Student: Which surface does this nanobody cover? Its target is the ParE-like toxin domain-containing protein from Poribacteria bacterium, possibly just one domain: MNNSQFEHIRNQKFITLLRKLPTHIQRRAAKQFQILQDHPLYPSLHFKKVSGLWSLRITDDYRALGYEENGTIIWFWIGKHDEYERRI

The starting nanobody is: EVQLVESGGGLVQPGGSLRLSCAASDYLVRIDDAGWYRQAPGKGREFVAAIFGGGSTLYADSVKGRFTISRDNSKNTVYLQMNSLRAEDTAVYYCAATLESDPDTLYWGQGTQVTVSS

Predicted starting complex, target first:
């Protein structure tokens, strides 16, 4: 039933960063990735490729970044919006 | 008032091909991110493919290698080329898109039926 899946991998660097965030942000991130798997055009995701990286909105204040490798997106960073702006 | 208009659906044999098109009803507005979803009877709507404003594409695993999404910005039109069609591809196919002027709203077409039957 999940033939609409796109390959997303959250690497160890991402998981380490995620664990440091407030619990409610961790839950929101899990939900956003679940939505992303089924509905990549869902507007609140703001899922786009920016400056060579895939960008995903977790909340107004938190973003995630991934790079594409062989048809898979490898998510390597999650953090606050001001640091996100410096990375893109 | 902007609407997305799909075309190109129909009946096709297994292994056959179809090309779906999607265009905005108002030529003064520009499609930004766009994609296709499909819904088979009794099932939920599922993602098929997307093409983003910068040209990047994304495909569901079930269609990768068989379907190709593309766009022609001069015609403000998005296409889904469907090859090697299978019975499980039978569904209503819906175009979905954001507009450059309104990136926080996802617009939907009314759908076009694709039926793959021997």

Tutor: It covers the target's N-terminal segment around F6, a stretch from H39 to P43, and H46 to K48 with nearby W54. Numbering runs sequentially along each chain, not by an antibody scheme. Every structure here, and every rise, fall or tie in binding, is a computed estimate rather than a measurement.

Student: With the starting design as the baseline, is L106F tolerated without loss of affinity?

Tutor: No, predicted affinity falls sharply. In CDR3, L106 rests against the target's L41 and P43, while the phenylalanine candidate has no reliable docked model. The ring may be too bulky there.

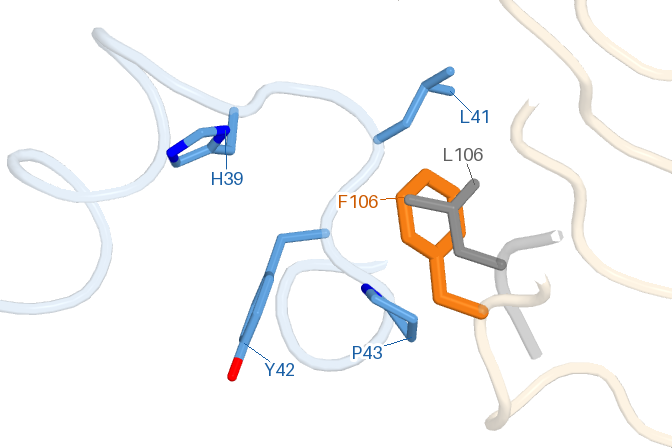
L106F near target L41 and P43, with the old side chain gray, the new one orange and target residues blue. Throughout, dashed lines are the polar contacts of just the one model drawn; only those that persist from model to model count as bonds in the text.

Student: How does S56G/L58M/P103E change affinity?

Tutor: It probably raises it, making this the baseline. In CDR2, G56 gives up serine's contact with target W54, while the longer M58 keeps leucine's contacts with F6 and P40 and adds H8. In CDR3, E103 reaches target K48, which proline did not. The pose shifts too: binder F52 gains F6 and P40, T57 hydrogen-bonds to the S4 backbone, and Y37 loses its bond to H39. No single swap can take the credit.

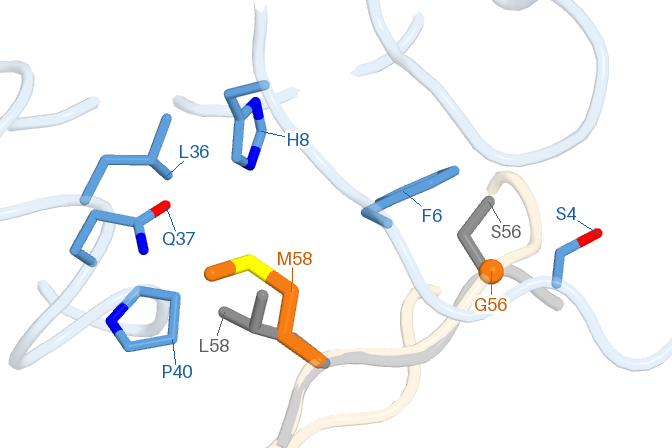
L58M and S56G near target S4, F6, H8 and P40, with the old binder laid onto the new pose.

Student: Does D33H bind more tightly or more loosely than the baseline?

Tutor: Neither; it is predicted to bind about as well, so the baseline stays. This CDR1 position trades a salt bridge with target K48 for a hydrogen bond to the backbone of target F47. Binder D32 also loses its bridge to K48, but E103 forms one, perhaps compensating.

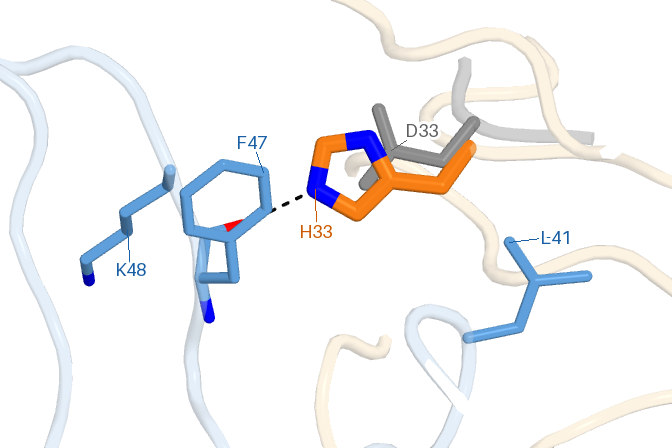
D33H beside target L41, F47 and K48.

Student: What verdict would you give D32G/T98I/L106F?

Tutor: Very unfavourable; modelled binding drops steeply. In the baseline, D32 pairs with target K48, CDR3's T98 grazes it, and L106 meets L41 and P43. The candidate has no dependable pose. L106F is damaging alone on the starting design, so the other swaps cannot be judged.

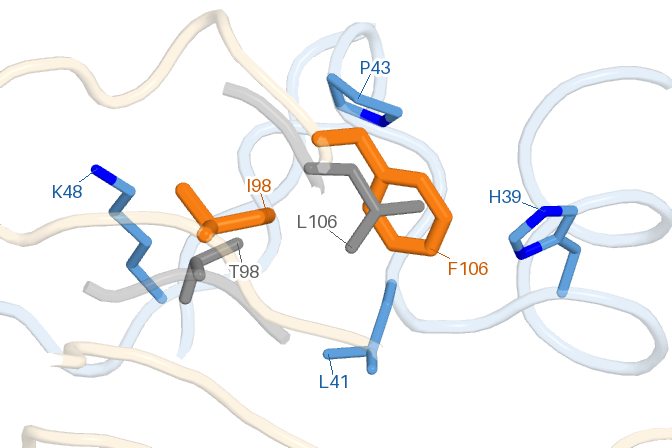
L106F and T98I near target L41, P43 and K48.

Student: Up, down or flat after G54I?

Tutor: Down, by prediction. CDR2's G54 only brushes target K49 and W54. Isoleucine presses against both, but binder F52 loses P40 and E103 loses K48. The added bulk may displace more useful contacts.

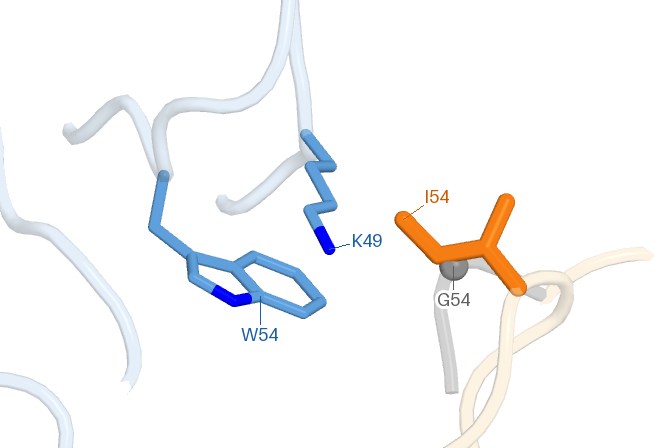
G54I beside target K49 and W54.

Student: Is A34E/G55Y tolerated?

Tutor: No, the expected loss of affinity is large. CDR1's A34 sits just within reach of target L41, and CDR2's G55 skims F6 and W54. No convincing complex emerges. A charge near leucine or a ring replacing a loop glycine could be responsible.

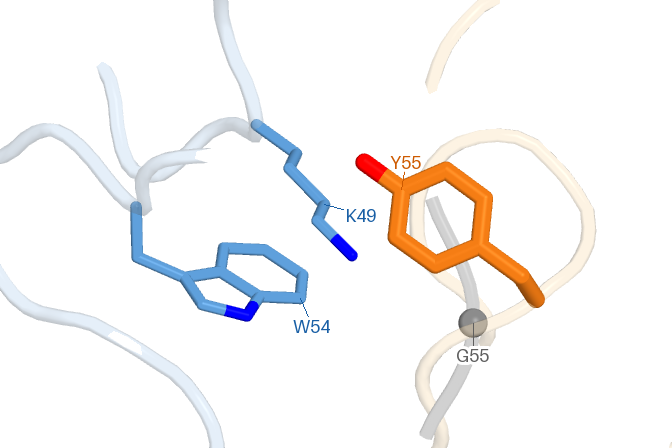
G55Y near target K49 and W54.

Student: What does D33H/T98S do to affinity?

Tutor: It probably lowers it. H33 again exchanges the K48 salt bridge for the backbone of target F47, and S98 loses threonine's light touch on K48. Since D33H alone is neutral, suspicion falls on T98S in this pairing, though so faint a contact explains little.

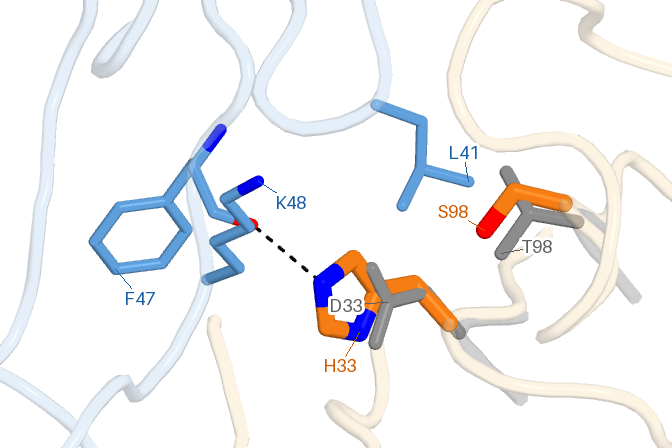
D33H and T98S near target L41, F47 and K48.

Student: Is binding tighter or looser with A50L?

Tutor: Far looser, the prediction says. CDR2's A50 lies against target L41, and with leucine there the nanobody finds no trustworthy placement. The space probably fits only a small side chain.

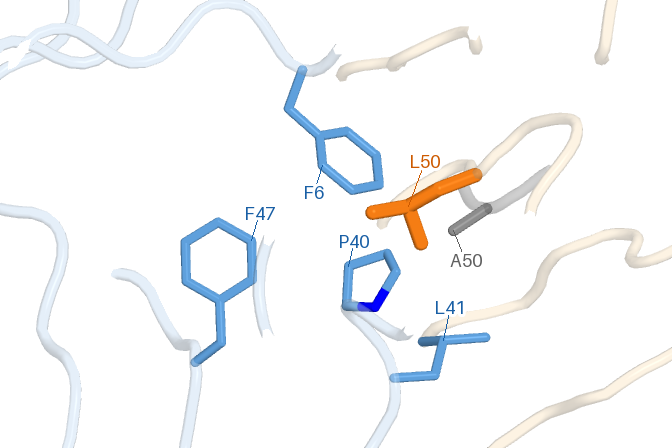
A50L among target F6, P40, L41 and F47.

Student: And your verdict on D32Q/G35W/T57M?

Tutor: Strongly unfavourable for computed binding. Beforehand, D32 pairs with target K48, CDR1's G35 lies near L41, and T57 makes backbone hydrogen bonds with S4 and F6. Afterwards the pose is uncertain. Tryptophan could crowd L41, or methionine could disturb the backbone pairing; the effects cannot be separated.

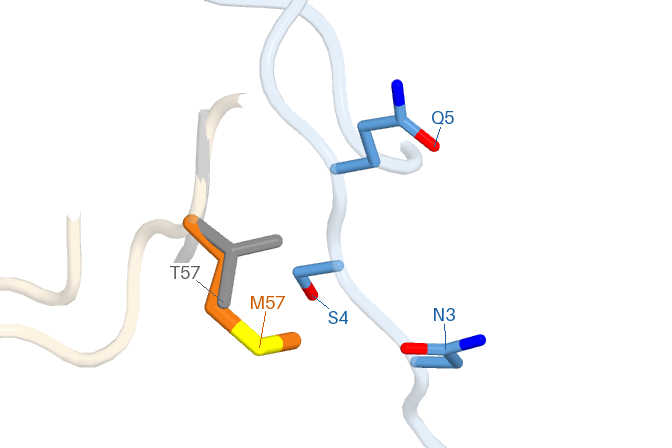
T57M near target N3, S4 and Q5, with the variant laid onto the earlier design's pose.

Student: Which way does binding go after A34F?

Tutor: Up, in the model, and this becomes the baseline. Phenylalanine, like alanine, hardly meets target L41, so direct contact doesn't explain the gain. Binder D33 takes over from A50 against L41, and Y37 regains its hydrogen bond to H39. The ring may help by reshaping its surroundings.

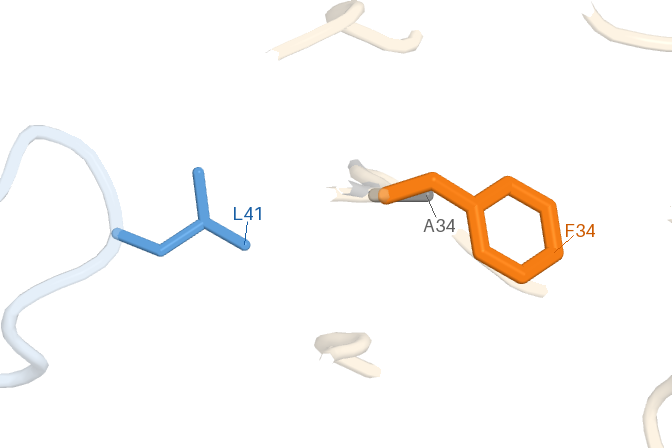
A34F near target L41.

Student: Does affinity hold with V29A/F34A/M58L?

Tutor: No, it is predicted to fall. CDR1's position 29 makes no lasting contact either way, and position 34 stays marginal to target L41. L58 keeps F6 and P40 but lacks methionine's reach to H8 and L36. The pose moves, and binder F52 loses F6. Undoing A34F may contribute too.

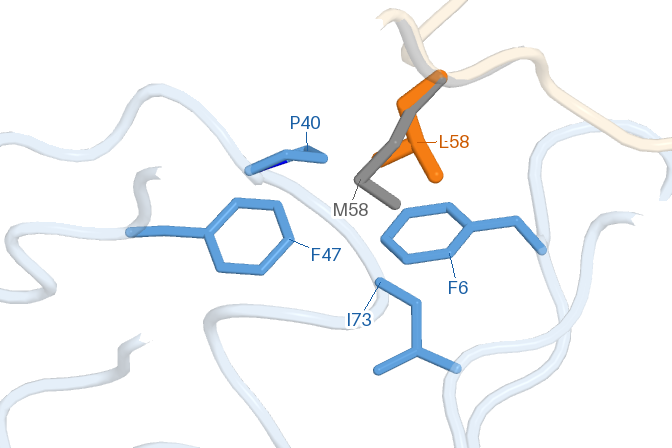
M58L near target F6, P40 and F47, with the old binder laid onto the new pose.

Student: How does F34A/M58L/E103P affect affinity?

Tutor: It probably weakens it. A34 still only skims target L41, L58 holds P40 and gains E7 but loses F6, H8 and L36, and P103 drops glutamate's slight contact with K48. Again the pose moves. Both candidates sharing F34A/M58L decline, which supports keeping F34 and M58 without separating their roles.

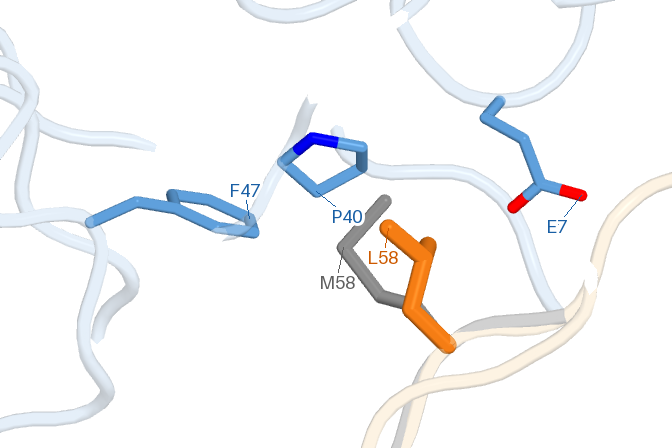
M58L near target E7, P40 and F47, with the old binder laid onto the new pose.

Student: Would F52W/L106I bind more tightly or more loosely?

Tutor: Much more loosely, as modelled. CDR2's F52 nestles among target F6, P40, F47 and W54, while L106 touches L41. The candidate yields no credible pose. Either the larger ring or isoleucine's branching near the backbone might spoil the fit.

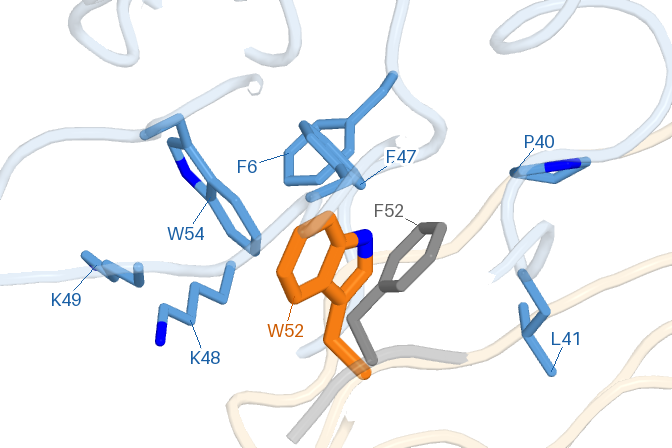
F52W among target F6, P40, F47 and W54, with the variant laid onto the earlier design's pose.

Student: How do you judge E103Y/D104G?

Tutor: Unfavourable; expected binding goes down. Y103 lies against target K48 more fully than glutamate does, but G104 forfeits aspartate's hydrogen bond to H46 and merely grazes P43. Losing that bond, or two negative charges near a lysine, may outweigh the extra packing.

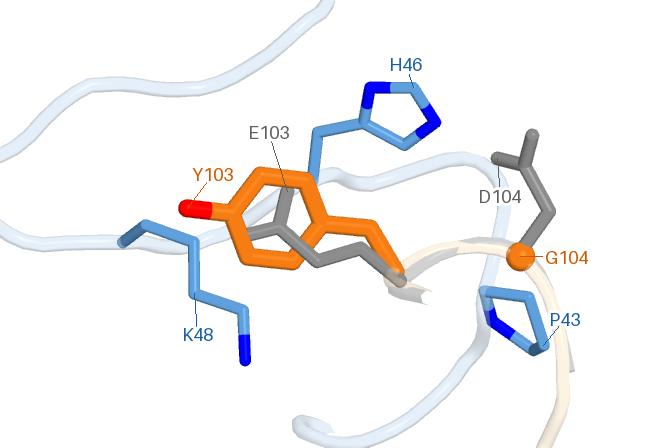
E103Y and D104G near target P43, H46 and K48.

Student: Up, down or flat for G55I/G56H?

Tutor: Far down, by prediction. I55 loses glycine's faint contacts with target F6 and W54, and position 56 moves from the N-terminal segment to K49 and W54. Binder F52 loses F6, and T57 loses its backbone pairing with S4. The loop may need its glycines to sit properly.

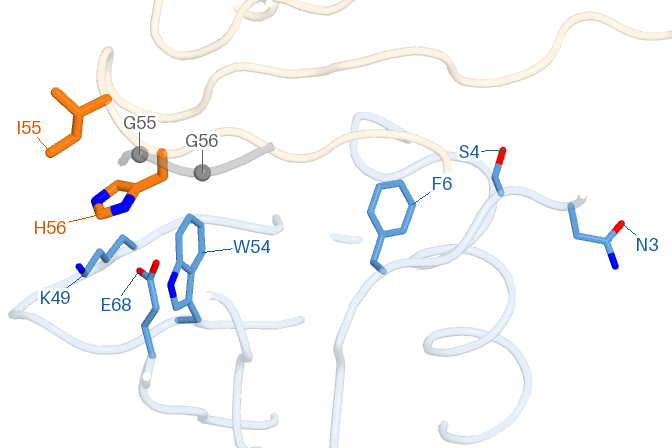
G56H and G55I near target S4, F6, K49 and W54.

Student: Is D32Y/D33H tolerated without loss of affinity?

Tutor: Yes, predicted affinity even improves, so both swaps are kept. In this baseline D32 has no stable contact, whereas Y32 lies along target K48 and hydrogen-bonds to the K49 backbone. H33 keeps aspartate's contact with L41 and adds a bond to the backbone of target F47. These gains apparently outweigh losses such as binder F52's contact with W54. D33H alone is neutral on an earlier baseline, which hints at tyrosine's importance without isolating it.

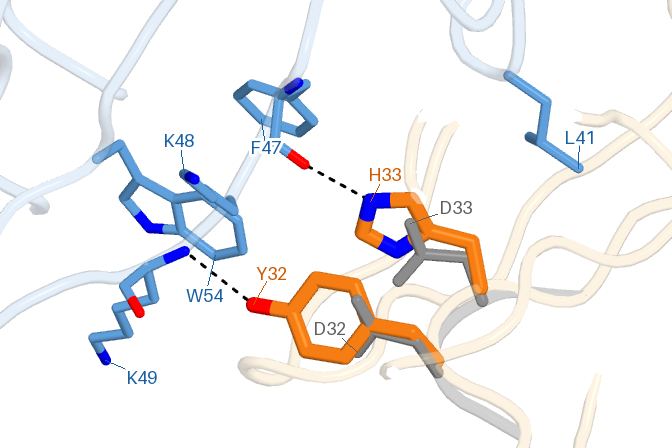
D33H and D32Y near target L41, F47, K48 and K49.

Student: Which design comes out best overall?

Tutor: That one, carrying D32Y/D33H/A34F/S56G/L58M/P103E. It has a confidently modelled interface and is predicted to bind far better than the start: EVQLVESGGGLVQPGGSLRLSCAASDYLVRIYHFGWYRQAPGKGREFVAAIFGGGGTMYADSVKGRFTISRDNSKNTVYLQMNSLRAEDTAVYYCAATLESDEDTLYWGQGTQVTVSS

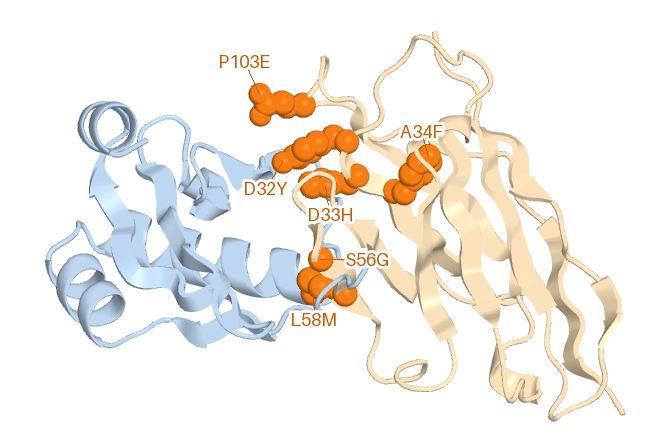
The whole final complex, with the target pale blue, the binder pale orange and side chains that differ from the start as orange spheres.

Student: So what does this target want from a binder?

Tutor: The predictions favor fitted hydrophobic side chains over the target's F6, P40, L41 and P43: phenylalanine at binder position 52, long, flexible methionine at 58 and leucine at 106. Phenylalanine at 34 seems to help indirectly.

They also favor hydrogen bonds to the target's backbone, from binder T57 to S4 and F6, H33 to F47, and Y32 to K49. Target K48 suits an aromatic neighbor, Y32, alongside an acidic partner, E103, while H46 takes a hydrogen bond from D104.

They disfavor extra bulk at binder positions 50, 54 and 106 and, less certainly because those swaps come in groups, at 35, 52, 55 and 56. A new contact seems to pay only when the established ones largely survive.